# Designing a minibinder against an FtsJ-like methyltransferase

The target is a bacterial RNA binding methyltransferase FtsJ like protein.

Target sequence: MAKRERIDKLLLERGLAETRARAQALVMAGEVLVGDHRVDKPGQLVDPELPIRLKGEGLRYVSRGALKLEGALDTFGIDPAGLRCVDLGASTGGFTDLLLQRGAEAVWAVDVGYGQLHEKLRQDPRVHSFERVNARTVGLEQLGAEPFDLAVMDLSFISLELVLPAARSLVRPGGQLVMLVKPQFEVGPKDVGNGGVVRDPEKRQEAIDRIADFCRGLRLEVRGIVDSPILGPAGNLEALLWAARIDSQES

Starting design: MKKIDIEDFLEILEVLFLEGRKKGKVEDIEELAKYYIENEEELEKVLKKYNPEGYDIKEFLKFLKKF

Predicted starting complex, target first:
Amino acid sequence: MAKRERIDKLLLERGLAETRARAQALVMAGEVLVGDHRVDKPGQLVDPELPIRLKGEGLRYVSRGALKLEGALDTFGIDPAGLRCVDLGASTGGFTDLLLQRGAEAVWAVDVGYGQLHEKLRQDPRVHSFERVNARTVGLEQLGAEPFDLAVMDLSFISLELVLPAARSLVRPGGQLVMLVKPQFEVGPKDVGNGGVVRDPEKRQEAIDRIADFCRGLRLEVRGIVDSPILGPAGNLEALLWAARIDSQES
Amino acid sequence: MKKIDIEDFLEILEVLFLEGRKKGKVEDIEELAKYYIENEEELEKVLKKYNPEGYDIKEFLKFLKKF
């Protein structure tokens, strides 16, 4: 069993801080991540084999959340260049930032909250920010938009089943959706362990399968599912689901 | 007590939601804010559990009230 070591000492040893005092200041400021989880006590014992990094170090996007979509787009081979996209659950704008860096024509950034979108994105003329908008009921008229080529979804605190009907209606026939399936928001309360983590892999898979089946019931063709390349904030292993809107037969 | 940023707030908010839902007290984001604004002792317990140095509870409540 690997011996645990003080995080402040490890920071100094690995050159992430020049002095012990600086290392302690970084830890107390919440700037240090161990295994993607923040540590905030300088003497906290950690597994030295876990990745240790400074918050924001090396990140090309306004938010780590972008890495989830990046992994999915790369694996699925989806190129957003020239596409009109909607980002449901935009938050600080990680998905939006990624889409723009990949050449999206425009992104509608939709979120239930206030003032969360990073200032550089808020000021970008390709970004259409909509705050205090509930993804359960959002429509094209409200957004002032024609149907989108691509919808990306990073939604918390709600099952995708409640949002997918609206999300589907935003995408043109033949258009695409990439959604983050978060098992912690899909399973029943008893299946969520301490710290908000769904640890049972069978319960995780059941949640993913249920969402995939729900998509098919909405005439969304499921094209792929991949694990997120990074854990969610509480440590959950999330999944990215890729679907396409099948031709509508509404009467 | 240190100042909370938006990334920290959102990370903790997920945990608060899931803990509150497990207790049968929270079913959606509106109930989350109402419950923890009205039950500051429970909020403080969760904040200390996931960040033992703690955030200023008043600052966290300010973010909560914006939801």

All structures and binding changes here are computed predictions, not measurements.

1. We begin with D to S at position 5, L to Q at 10, F to Y at 17 and N to A at 51. The variant is predicted to perform on par with the starting design, which remains our working design. Q10 gains hydrogen bonds to target S91 and Q116, but binder positions 5 and 8 lose their salt bridges to target K55, so gains and losses may cancel. Y17 rests against target F157 and F185, as the phenylalanine does.

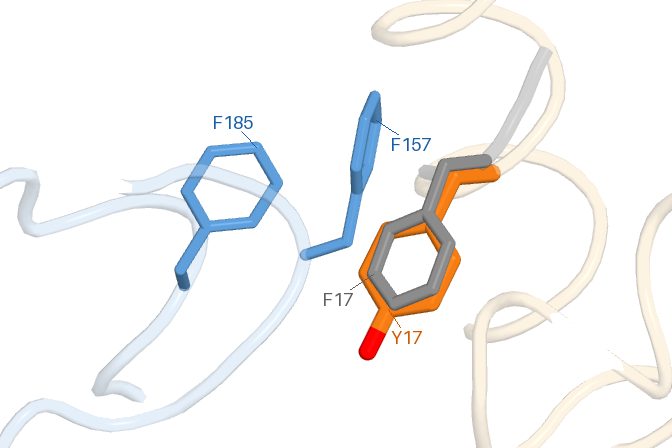
F to Y at position 17 beside target F157 and F185, with the old side chain gray, the new one orange and target residues blue. The close-ups each come from a single predicted structure, whose polar contacts are dashed; a bond that most other predictions lack is treated as absent in the text.

2. Next come Y to D at position 50 and E to F at 53. Modelled with the target, this variant seems no different as a binder, and we leave it aside. D50 gives up the tyrosine's packing and hydrogen bond at target G195, while F53 finds new contact with target G30 and R38, perhaps an even trade.

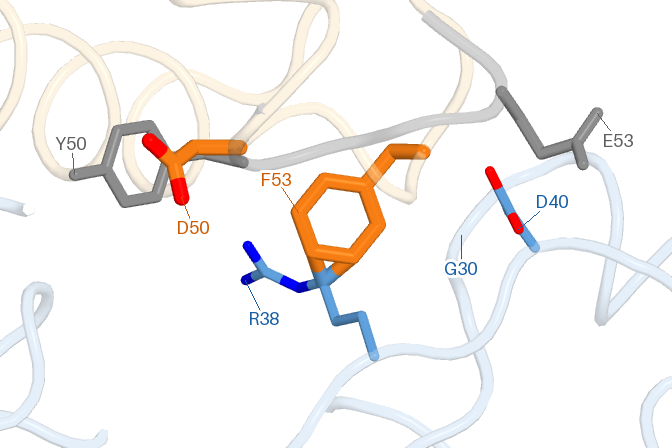
Y to D at 50 and E to F at 53 near target G30, R38 and D40, with the old binder laid onto the new pose.

3. If we change D to E at position 8 and R to Y at 21, recognition of the target is expected to improve, and this becomes the working design. Both sites lie in the binder's first helix. E8 keeps the salt bridges to target R38 and K55. Y21 keeps the hydrogen bond to target V187's backbone and adds packing against G188, P189 and V192. A flat ring plausibly suits that loop, although neither mutation is tried alone.

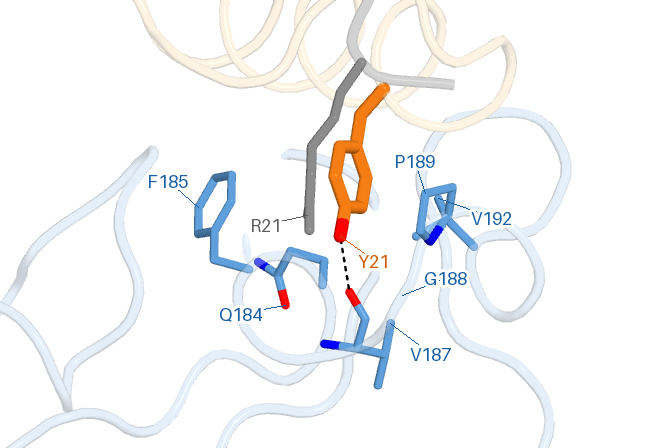
R to Y at position 21 with target V187, G188, P189 and V192.

4. Now take E to N at position 14. The variant is predicted to perform far worse than the working design. E14 hydrogen-bonds to target Q184 and lies against F185, P233 and A234, whereas N14 touches only F157 and F185. Binder Y50 also loses target G195. Removing a negative charge near target E238 might sound helpful, but the glutamate's reach and hydrogen bond apparently matter more.

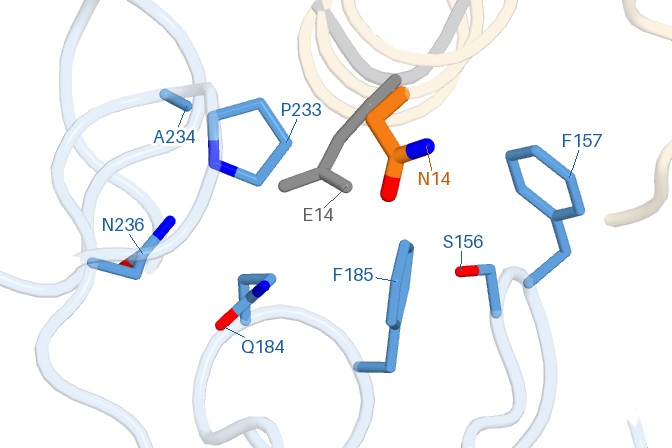
E to N at position 14 among target F157, Q184, F185, P233 and A234.

5. We try V to S at position 15, L to N at 18, Y to A at 21 and E to Q at 53. The modelled variant looks like a much weaker binder, with no reliable placement on the target. In the working design, V15 touches target A234, L18 covers Q184, F185, V192 and G196, Y21 lines the neighbouring loop, and E53 pairs with R38. Losing so much nonpolar surface is a likely cause.

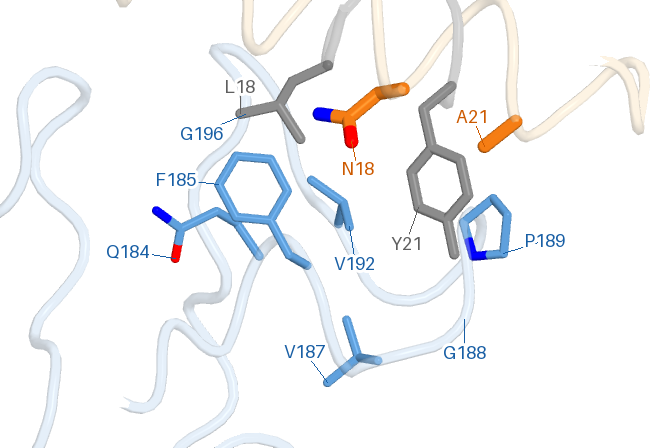
L to N at 18 and Y to A at 21 near target Q184, F185, P189 and V192.

6. With E to D at position 8, E to Y at 11, F to L at 17 and E to K at 53, predicted recognition deteriorates sharply. The pose is too uncertain to read new contacts. We can infer hazards, though: leucine removes the ring that meets target F157 and F185, and lysine puts a positive charge where glutamate pairs with target R38.

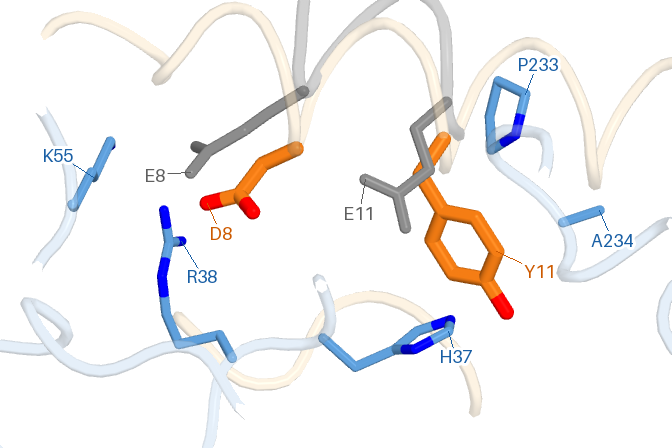
E to D at 8 and E to Y at 11 near target R38, K55 and P233, with the variant laid onto the earlier pose.

7. Here we make E to Q at position 7, E to W at 14, V to N at 15 and Y to F at 21. Computed performance falls far below the working design, and the binder finds no dependable pose. E7 normally hydrogen-bonds to target S63 and T92. Tryptophan may crowd the site beside target Q184, and phenylalanine lacks the hydroxyl for bonding to target V187, but we cannot separate these effects.

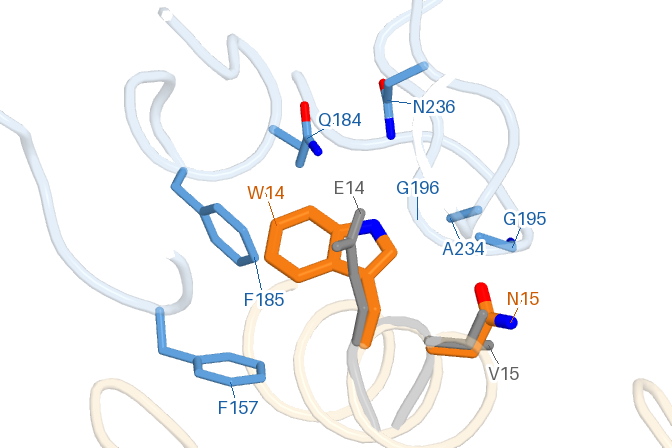
E to W at 14 and V to N at 15 near target Q184, F185 and A234, with the variant laid onto the earlier pose.

8. Consider E to W at position 11, E to I at 14, F to V at 17 and K to V at 22. In the model this is seemingly a far weaker binder, with its position unresolved. The new side chains cannot reproduce E14's hydrogen bond to target Q184 or K22's to target N194, and valine offers target F157 and F185 no ring. Added hydrophobicity does not appear to substitute for fit.

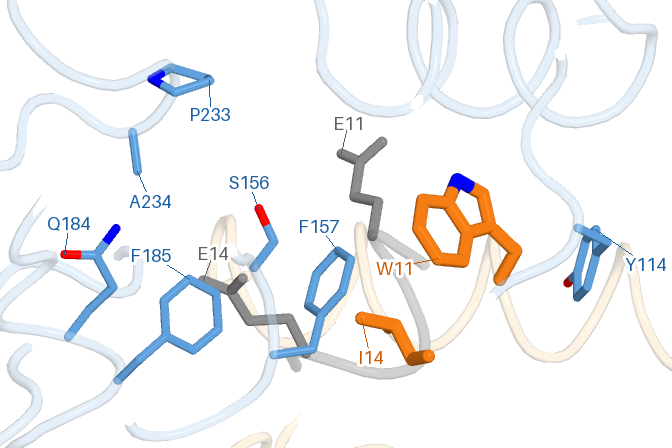
E to W at 11 and E to I at 14 near target F157, Q184, F185 and P233.

9. Should we change K to R at position 22, recognition is predicted to improve, so we carry this mutation forward. Both side chains touch target V192 and hydrogen-bond to N194, but arginine packs against N194 where lysine meets G193. The pose shifts: binder E19 gains a hydrogen bond to target G196's backbone, while binder Y50 leaves G195. The broad guanidinium group may simply fit this loop better.

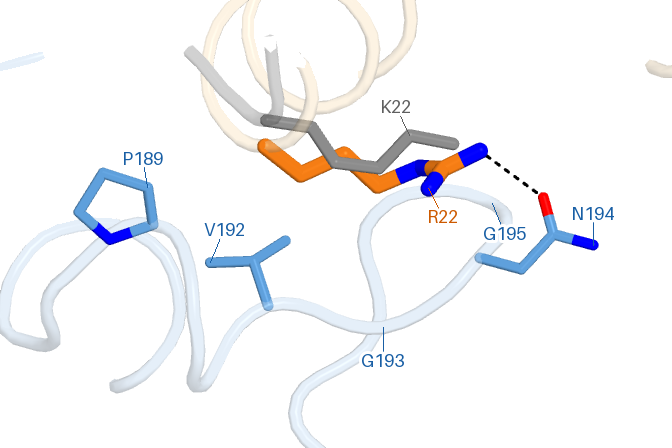
K to R at position 22 beside target V192, G193 and N194.

10. Next are L to A at position 18 and E to R at 19. The variant is expected to perform much worse than the working design. The binder shifts, and A18 reaches only target V192, abandoning Q184, F185 and G196. R19 just grazes target N194 and loses the glutamate's hydrogen bonds to the G195 and G196 backbone. Either loss could matter.

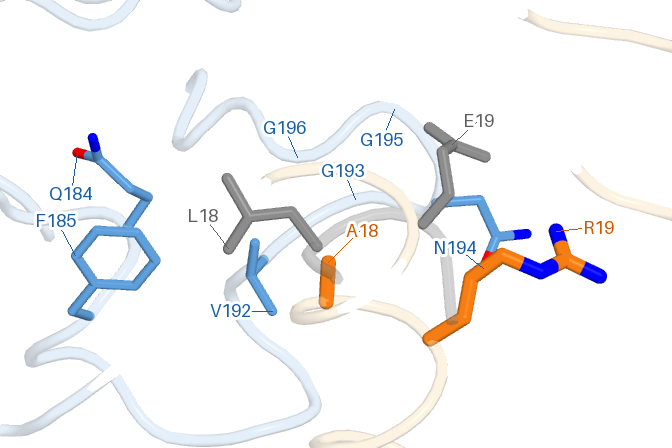
L to A at 18 and E to R at 19 near target F185, V192, N194, G195 and G196.

11. Now we make I to L at position 12, L to A at 32, E to T at 53 and Y to V at 55. The modelled variant appears to be a stronger binder and becomes the working design. None of these residues holds a steady target contact before or after, so direct contacts do not explain the gain. Elsewhere, binder L18 picks up target V192 and binder Y50 returns to G195, while binder E19 loses its bond to G196. The effect may be indirect.

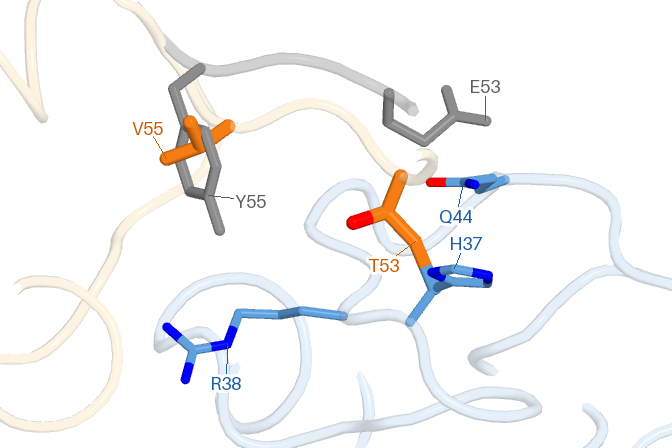
E to T at 53 and Y to V at 55 near target H37, R38 and Q44.

12. If we introduce E to F at position 7, E to Y at 8, Y to Q at 21 and T to G at 53, computed recognition deteriorates greatly, and no trustworthy pose emerges. Aromatic rings replace the carboxylates that bond to target S63 and R38, while the ring against target P189 and V192 disappears. Both ends of the helix probably lose their grip.

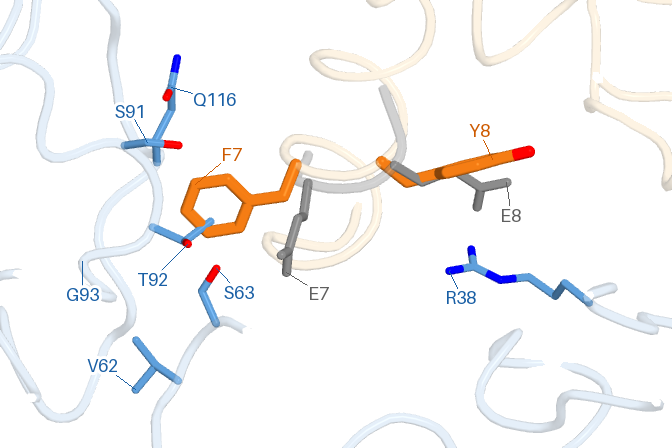
E to F at 7 and E to Y at 8 near target R38, S63 and T92, with the variant laid onto the earlier pose.

13. Take K to E at position 2, E to M at 11, V to M at 15 and R to L at 22. Predicted performance is far below the working design. E2 leaves target R38, M11 still meets P233, and M15 moves from A234 to G195. L22 touches target P189 and V192 but cannot hydrogen-bond to N194, which suggests that packing alone may not suffice there.

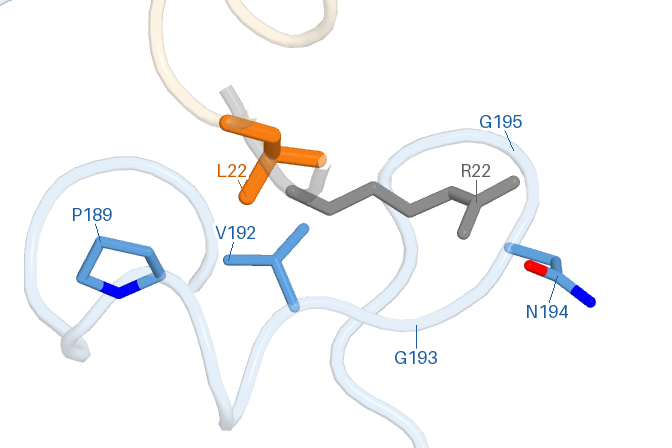
R to L at position 22 beside target P189, V192 and N194.

14. We try D to S at position 5 with Y to R at 21. In the modelled complex, this seems a much weaker binder. R21 keeps the hydrogen bond to target V187 but loses the packing on G188, P189 and V192. Salt bridges from binder positions 5 and 8 to target K55 and R38 also go. Since S5 is tolerated amid the mutations of trial 1, suspicion falls mainly on the missing ring.

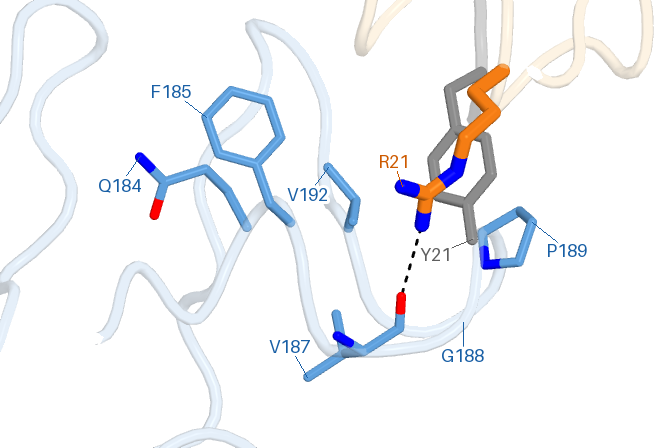
Y to R at position 21 with target V187, G188, P189 and V192.

15. With I to S at position 4, L to M at 10, Y to P at 21 and R to Y at 22, recognition is expected to deteriorate markedly. The pose shifts, and although S4's backbone bonds to target K55 and M10 meets F157, positions 21 and 22 both lose hold of the target loop. Proline, lacking a backbone NH, may also distort the helix.

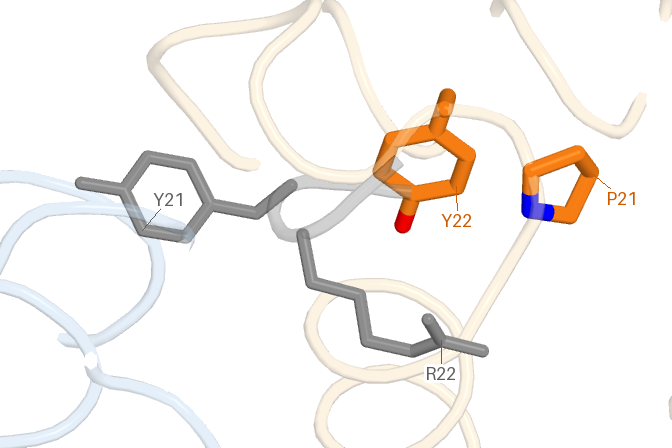
Y to P at 21 and R to Y at 22, with the old binder laid onto the new pose and no target residue close enough to draw.

16. Here the mutations are M to A at position 1, F to W at 17, E to D at 19 and R to T at 22. The variant is predicted to perform far worse than the working design. W17 still meets target F157 and F185, but binder L18 loses F185 and V192. D19 and T22, apparently too short, drop the hydrogen bonds to target G195 and N194.

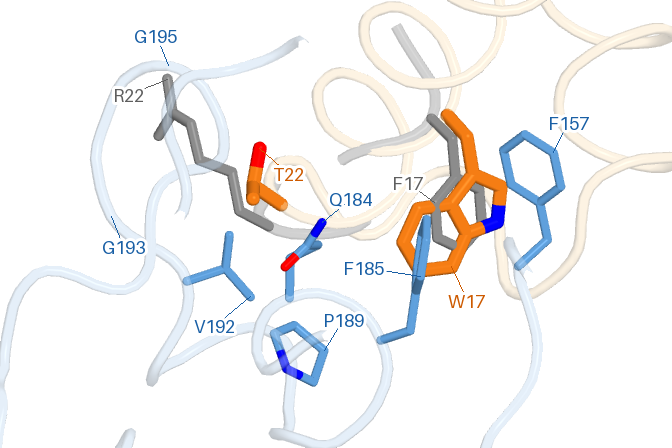
F to W at 17 and R to T at 22 near target F157, F185 and V192.

The best design overall comes from trial 11 and includes the mutations of trials 3 and 9. It is predicted to bind far better than the start, with a confidently modelled interface.

Final design: MKKIDIEEFLELLEVLFLEGYRKGKVEDIEEAAKYYIENEEELEKVLKKYNPTGVDIKEFLKFLKKF

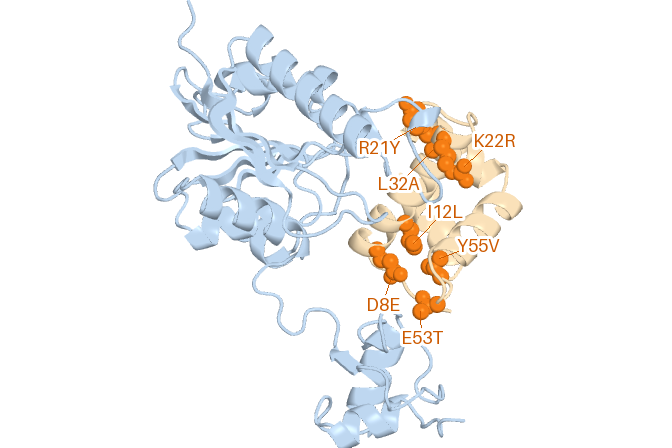
The final complex, with the target pale blue, the binder pale orange and side chains that differ from the start as orange spheres.

So what does this target want? The predictions favor a first helix with nonpolar side chains at its centre: L13 and F17 against target F157, L18 against F185, and V15 against A234. They favor glutamate at 14 for target Q184, and Y21 and R22 to combine packing with hydrogen bonds along the target loop from V187 to N194. Binder E19 and Y50 bond to target G195, while binder D5, E7 and E8 meet target K55, S63 and R38, respectively.

The predictions argue against shortening position 14 to asparagine. More tentatively, since these mutations come in groups, they argue against removing the rings at 17 and 21, shrinking L18, or giving up the hydrogen bonds at 19 and 22.